Side-chain replacements in a minibinder against an Acetobacterium GGDEF domain

A tryptophan in a loop marked the binding site on this GGDEF domain-containing protein from Acetobacterium. Nearby lay a glutamate on a strand and a helix bearing both acidic and hydrophobic side chains. The binder was a helical protein of 94 residues. All structures and binding effects described here were computed from modelled interfaces, and none was measured.

Target sequence: MDDLLENEYRRSNRTDLPFAVILLDVDQFKWVNDHFDHQAGDAILVELAKILRSSIRATDSVGRWGGEEFLIILPDTDETGAMNFAEKLRMRICEAHFEKPEHITASLGVTVYRGDCQLETIITRADHAMYAAKKAGRNQVHRI

Starting binder: GAKRELRRIFAIIERYLGRDDAASKREAGRHERALERLLATGRLSPSMEYFAERIAEYARRLKDDDDSNRRSPAGLRLYVRVLRVHHDNLVAQL

Computed backbone of the complex, before any changes:
Amino acid sequence: MDDLLENEYRRSNRTDLPFAVILLDVDQFKWVNDHFDHQAGDAILVELAKILRSSIRATDSVGRWGGEEFLIILPDTDETGAMNFAEKLRMRICEAHFEKPEHITASLGVTVYRGDCQLETIITRADHAMYAAKKAGRNQVHRI
Amino acid sequence: GAKRELRRIFAIIERYLGRDDAASKREAGRHERALERLLATGRLSPSMEYFAERIAEYARRLKDDDDSNRRSPAGLRLYVRVLRVHHDNLVAQL
């Protein structure tokens, strides 16, 4: 995942094409582990990964960023395209049927790189947007 | 104050990043716990609490790297740079 992000950053700098980064976190994931068990939490992450992989294009990338966090890279994607993709993904997760609990939601942070910052700042912008989504009530998408 | 303490904790964590030995991991663990104690004081604004929590999370991931989630050298360097940006944002708010 880290190498894919750095490669897209270098490609964007060469071509002047933008790319989007989405950071996704499963809402109330600790509660799931505490209320059910770690196996239930693991099953959610497996099913979520399937939803994510089926939602991206061949040129896109998705991978685990942390415990319940996923990073998505959308090459050649502007703000409107990134927000449309992220909102559609949020809805697919919200509407999907999981085993325990039957329904989960996610908070998503979106940012678009346009040659305007260092690689690590792309991540922190997406992270801050995801935090804003959580603070605003979860189950939503914010962009910075 | 809290600002100087957080700067000191981050500087120590950064010094030990990239070392794969027990002493470095114990030191990272001490700083993770110090950040958690600072968060528990309730002296930070909500946004400052968020950045402090992210610093602690990244330090925890670095501490645990040898068991399940080992980073490539490039990935480790990226993690350190991300941690630095979160630290600088927190310091700017203090």

The binder's third helix presented Y50, F51, R54, Y58 and R61, and its fifth presented L78, Y79, R81, V82, V85 and H86. Between them, binder R71 reached from a loop to the backbone of that tryptophan, target W65. Each trial altered the working design, meaning the best so far, and was compared with it.

1. L to A at position 17, M to Q at 48 and H to K at 86 were assessed together, and the binder was predicted to greatly underperform the working design. No reliable pose emerged. Of the original residues, only H86 had steadily touched the target, packing on T124 and D127 and hydrogen bonding to the latter. Lysine may have fitted there poorly, though the other replacements could have disturbed the fold.

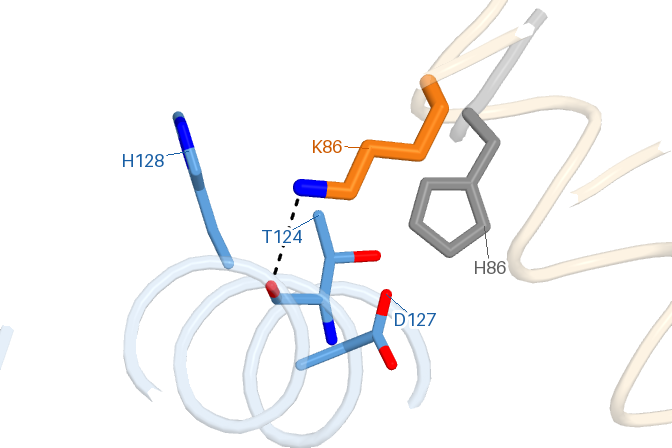
H to K at position 86 beside target T124, D127 and H128, with the old side chain gray, the new one orange and target residues blue. Throughout, dashed lines are the polar contacts of just the one model drawn; the text goes by what most predictions agree on, which may be fewer bonds.

2. Under R to Q at position 61 and L to M at 78, predicted binding was worse. The model could not place this variant with confidence. R61 had formed a salt bridge with target E69, which neutral glutamine could not reproduce. L78 had rested against target W65, L119 and E120, where flexible methionine may have been a poorer fit.

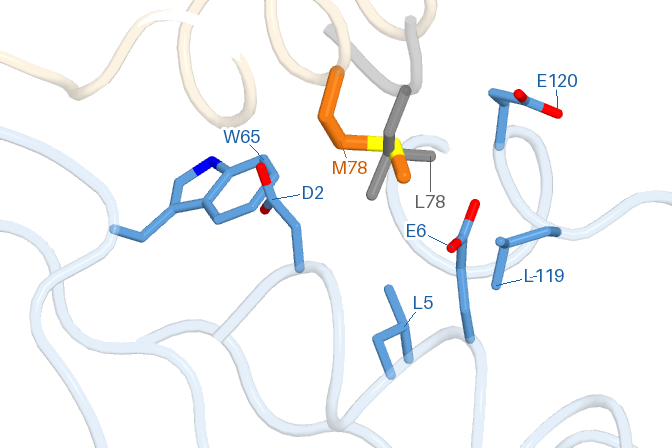
L to M at position 78 among target D2, L5, E6, W65, L119 and E120.

3. In the variant with S to Y at position 72, A to H at 74 and V to N at 82, the modelled bond with the target was weaker. Its pose was uncertain. S72 and A74 had only grazed target D3, whereas V82 had packed against E120 and I123. Polar asparagine beside the target's isoleucine was a plausible cost.

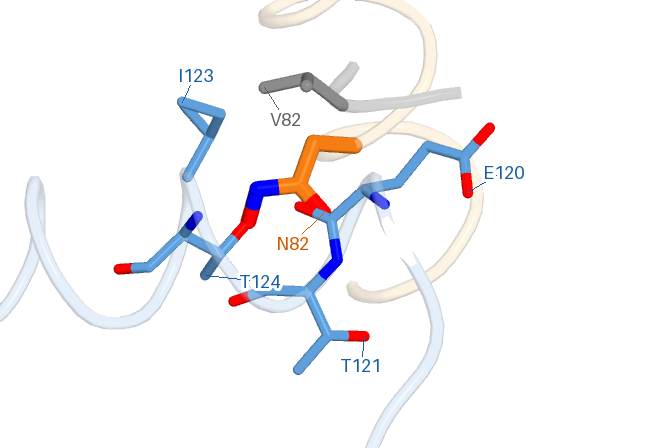
V to N at position 82 near target E120, T121, I123 and T124.

4. Assessed with R to F at position 54 and R to Q at 81, the binder was predicted to fall far short of the working design. No dependable complex was obtained. R54 had formed salt bridges with target E69 and D127, and R81 with E120. Both replacements removed positive charge facing an acidic surface, which probably explained the loss.

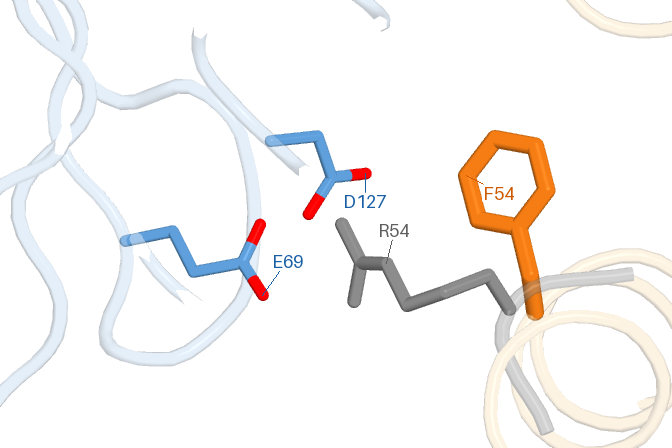
R to F at position 54, laid onto the earlier pose, with target E69 and D127.

5. Under A to I at position 74 and L to A at 78, computed binding was much worse. The binder found no convincing placement. A74 had been peripheral, but L78 had lain against target W65, L119 and E120. Alanine was probably too short to cover that largely hydrophobic patch.

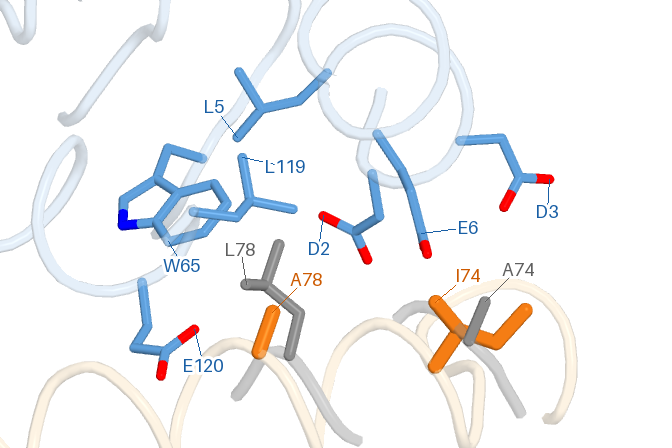
L to A at position 78 and A to I at 74, overlaid on the earlier pose, near target D2, W65, L119 and E120.

6. In the variant with R to Y at position 54 and V to L at 85, the predicted bond was far weaker. The pose remained unresolved. Tyrosine could donate a hydrogen bond but lacked the charge that had paired R54 with target E69 and D127. Leucine may also have crowded target E120 and T124, where V85 had sat.

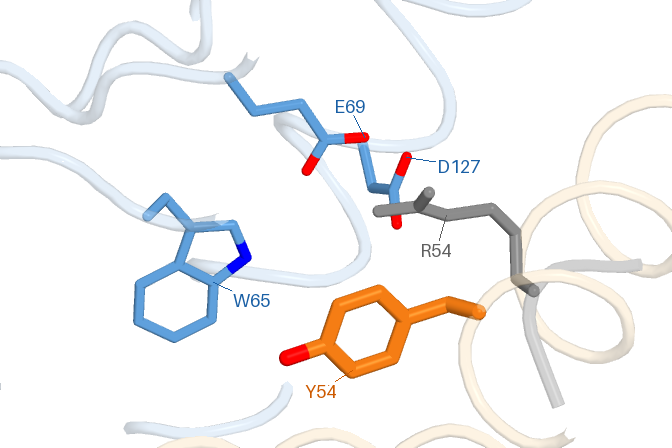
R to Y at position 54, laid onto the earlier pose, with target W65, E69 and D127.

7. R to F at position 81 and V to M at 82 were assessed, and the binder was expected to underperform the working design. Its placement was unreliable. Phenylalanine could not replace the salt bridge from R81 to target E120. Methionine stayed hydrophobic but was longer than the valine that had nestled against target E120 and I123.

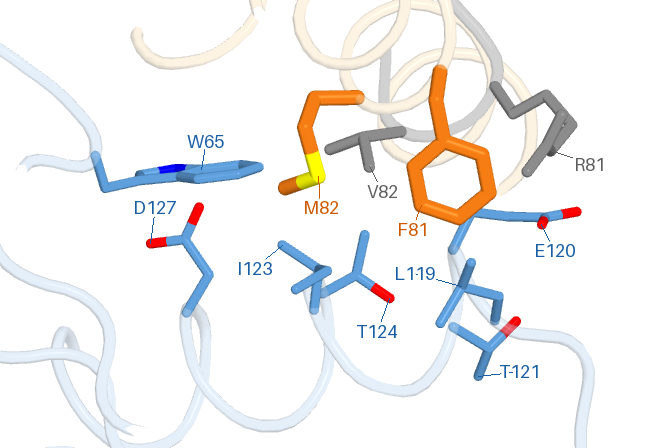
V to M at position 82 and R to F at 81, overlaid on the earlier pose, near target E120, I123 and T124.

8. Under S to L at position 47, Y to K at 50 and R to N at 54, predicted binding was far worse. No trustworthy pose resulted. S47 had made no lasting contact, but Y50 had packed on target Y131 and hydrogen bonded to the backbone of D127. The variant gave up that ring along with the charge of R54, and either loss could have mattered.

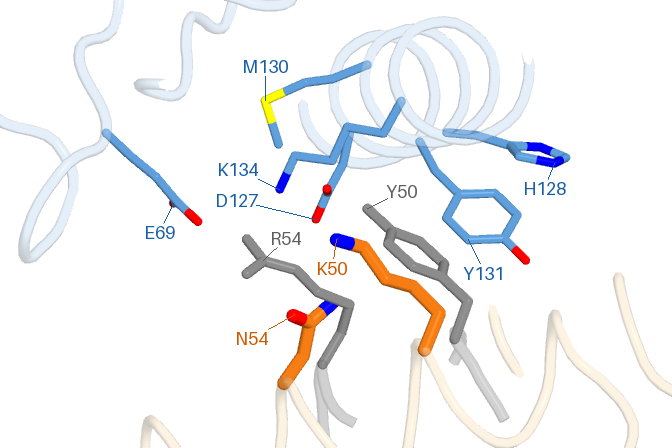
Y to K at position 50 and R to N at 54, laid onto the earlier pose, near target E69, D127 and Y131.

9. In the variant with F to Y at position 51 and H to M at 86, the modelled bond was much stronger. M86 kept the histidine's packing on target T124 and D127 without its hydrogen bond, while Y51 only brushed target H128, on which F51 had packed. Binder E53 and R54 gained packing on target Y131. Against that, binder Y50 lost its bond to the D127 backbone, L78 left E120, and R70 approached the like-charged target R64. The binder may have settled better along the target helix, although neither replacement could be credited alone. This became the working design.

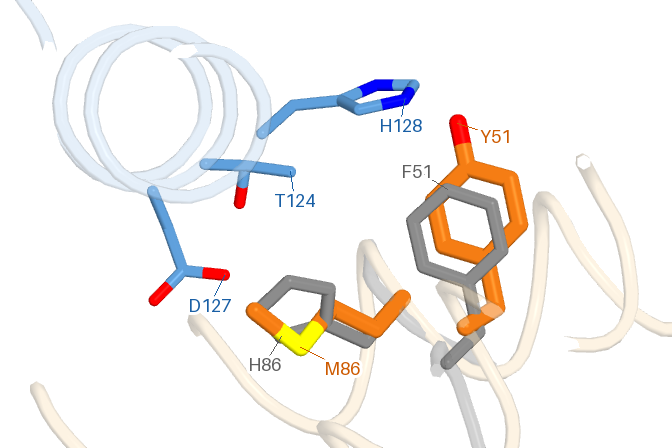
H to M at position 86 and F to Y at 51, with target T124, D127 and H128.

10. Assessed with D to A at position 67, R to L at 70 and L to A at 78, the binder was predicted to underperform by a wide margin. A78 still touched target D2 and W65 but no longer reached L119 or I123, and binder Y58 and Y79 lost hold of W65. A67 lost a faint contact with target G66 and G67. Removing the repulsion at position 70 and gaining a salt bridge from binder R61 to target E68 apparently could not offset the lost packing.

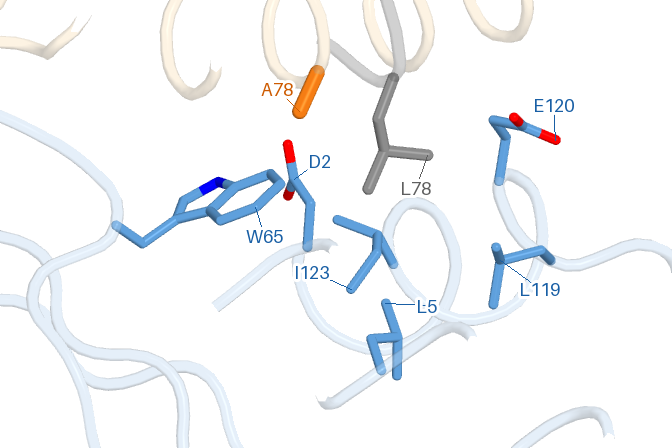
L to A at position 78 among target D2, L5, W65, L119, E120 and I123.

11. Under S to N at position 45 and S to T at 72, computed binding was better. Both positions lay in binder loops. Position 45 had no steady target contact before or after, and T72 skimmed target D2 just as serine had. The contacts did not explain the gain. Both replacements were carried forward.

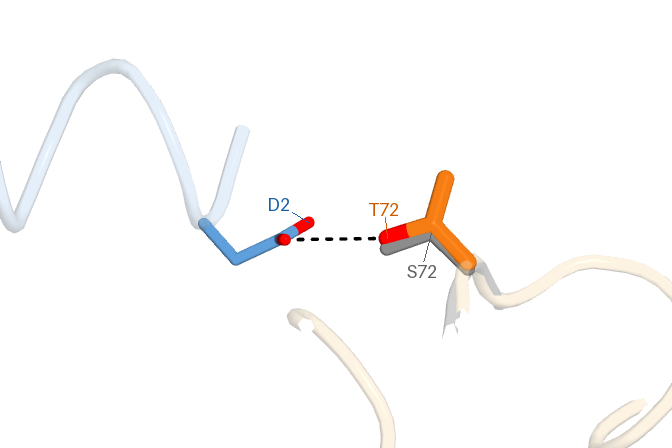
S to T at position 72 beside target D2.

12. In the variant with A to S at position 2 and A to E at 74, the predicted bond was weaker. Position 2 stayed clear of the target, and E74 lost the alanine's light touch on target D2. Elsewhere, binder R54 stopped packing on target D127 and Y131, and Y58 on W65. That loosening may have accounted for the result, but its cause was unclear.

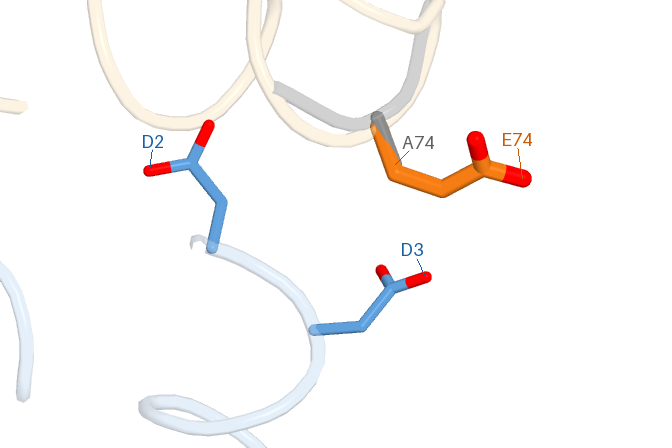
A to E at position 74 near target D2 and D3.

13. A to S at position 2 and H to F at 31 were assessed, and the binder was predicted to trail the working design. Neither position steadily contacted the target in either form, yet binder G75 lost a backbone hydrogen bond to target D2, and L78 came away from W65. Serine, which favors helices less than alanine, was shared with the previous trial but never tested alone.

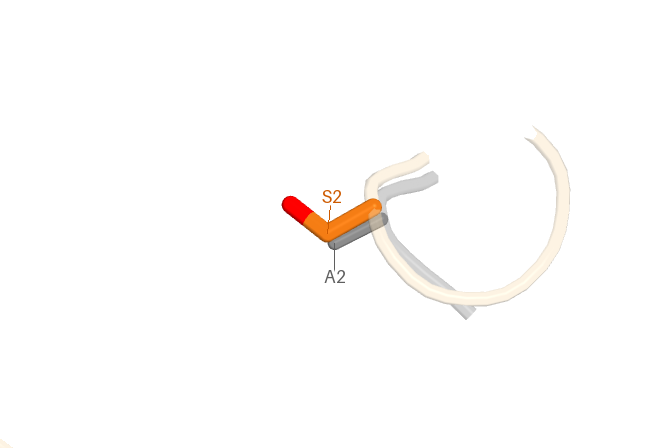
A to S at position 2, with no target residue near enough to draw.

14. Under N to T at position 69 and R to L at 71, modelled binding was much worse. Position 69 stayed out of contact. R71 had hydrogen bonded to the backbone of target W65, whereas leucine, with no side-chain donor, hardly touched it. Binder Y58 lost packing on W65, and L78 on target L119 and I123, despite a new salt bridge from R81 to target E6. The arginine had probably helped anchor this end of the interface.

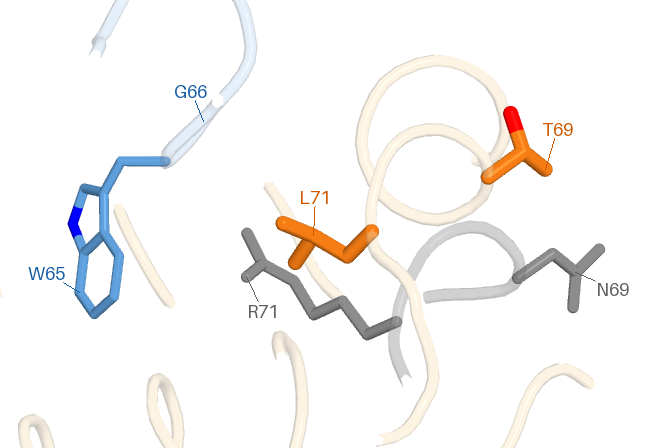
R to L at position 71 and N to T at 69, with target W65 and G66.

15. In the variant with R to Y at position 54, Y to F at 79 and R to N at 81, the expected bond was far weaker. No pose was convincing. Phenylalanine retained the ring that Y79 had set against target W65, so the likelier cost was losing the arginines' salt bridges to target E69, D127 and E120.

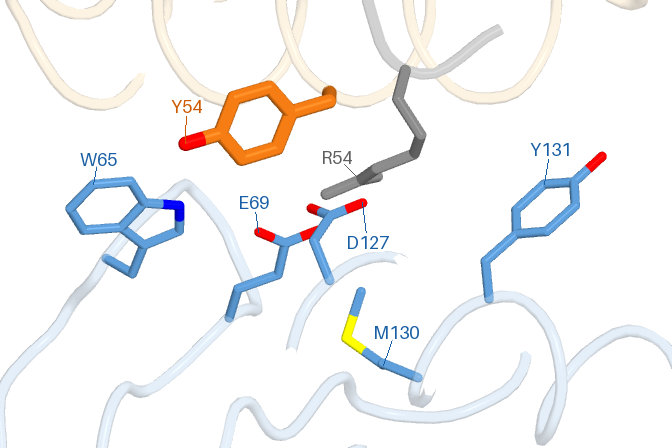
R to Y at position 54, laid onto the earlier pose, near target W65, E69, D127 and Y131.

16. Assessed with Y to R at position 50 and R to P at 54, the binder was predicted to perform far below the working design. It could not be docked reliably. By this point Y50 had been packing on target D127, H128 and Y131 and hydrogen bonding to D127 and the backbone of T124 and H128. Arginine was unlikely to mimic that fit, while proline removed the charge at 54 and risked kinking the helix.

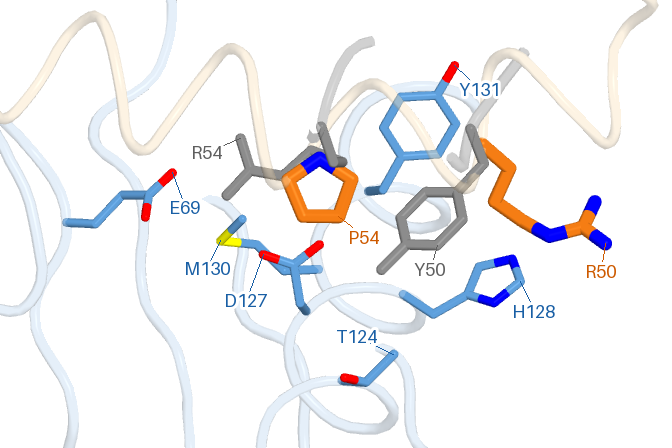
Y to R at position 50 and R to P at 54, overlaid on the earlier pose, near target E69, D127, H128 and Y131.

17. Under R to K at position 61, R to I at 70 and L to F at 78, predicted binding was far worse. K61 preserved the salt bridge to target E69, I70 removed the repulsion with target R64, and F78 added contact with target L5 and E120. However, binder Y50 lost its bond to the T124 backbone, R54 its packing on Y131, and Y58 its packing on W65, while E57 neared the acidic target E68 and E69. The bulkier ring may have shifted the binder, gaining local contact at the expense of the overall fit.

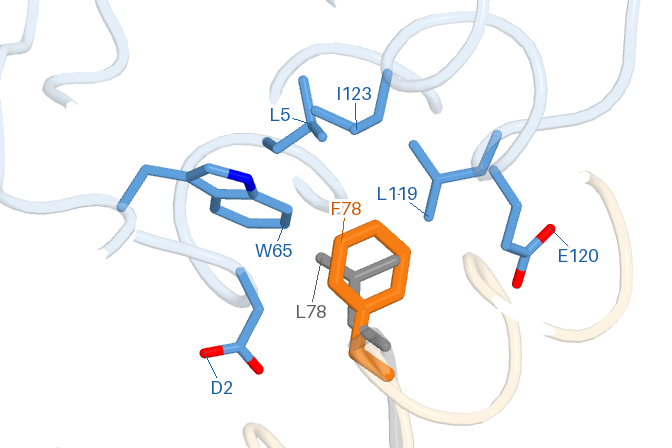
L to F at position 78 among target D2, L5, W65, L119, E120 and I123.

18. In the variant with R to G at position 54, Y to R at 58 and L to F at 78, the computed bond was much weaker. Its pose was doubtful. Glycine offered no side chain to target E69 and D127. Y58 had packed on target W65 and hydrogen bonded to it and D127, a role arginine probably could not fill, and F78 again added bulk near W65.

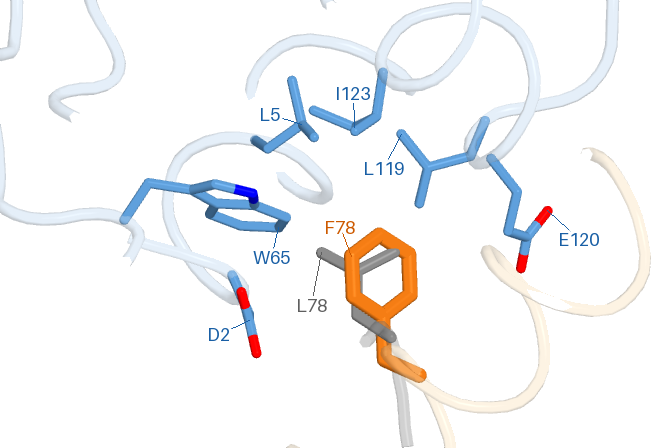
L to F at position 78 near target W65, L119 and I123.

19. A to D at position 40, I to A at 55 and A to E at 74 were assessed, and the binder was predicted to outperform the working design. None of the new residues held a steady target contact, and only A74 had previously grazed the target, at D2. The contacts left the gain unexplained. E74 had also appeared in trial 12, so it was evidently tolerable with different partners. All three replacements were kept.

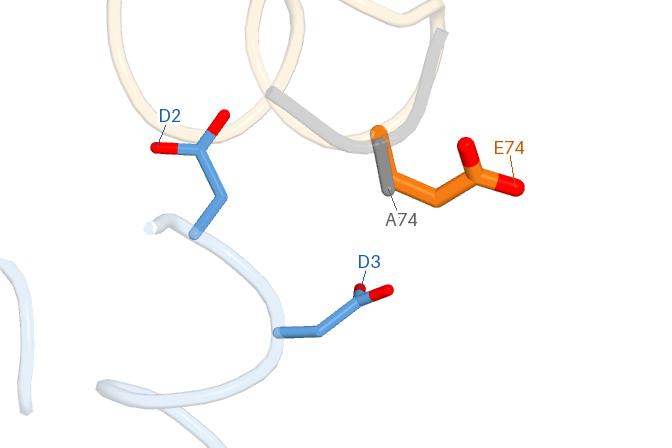
A to E at position 74 beside target D2 and D3.

The design from trial 19 was the best overall, with a confidently modelled interface and predicted binding far better than the start. It carried D40, N45, Y51, A55, T72, E74 and M86.

Final binder: GAKRELRRIFAIIERYLGRDDAASKREAGRHERALERLLDTGRLNPSMEYYAERAAEYARRLKDDDDSNRRTPEGLRLYVRVLRVMHDNLVAQL

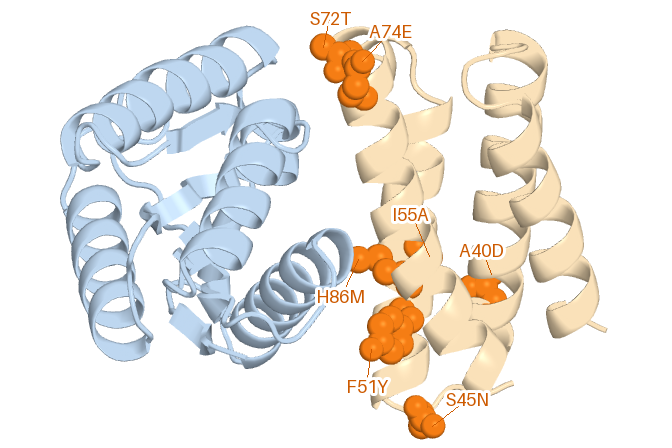
The final complex, with the target pale blue, the binder pale orange and side chains differing from the start shown as orange spheres.

The predictions favored positive charge facing this target's acids: binder R54 with E69 and D127, R61 with E69, and R81 with E120. Every variant lacking R54 fared far worse. They also favored tyrosines at binder positions 58 and 79 against target W65, arginine at 71 bonding to its backbone, and tyrosine at 50 along target D127, H128 and Y131.

On the binder's fifth helix, the preference was for moderately sized hydrophobic side chains: L78 against target L119 and I123, V82 against W65, E120 and I123, V85 against E120 and T124, and M86 against T124 and D127. M86 arrived with Y51 in the largest gain. Because replacements always came in groups, each preference remained an inference. Taken together, the predictions argued against neutralizing the salt-bridging arginines, shrinking or enlarging L78, making position 82 polar, or trading the tyrosines at 50 and 58 for charged side chains.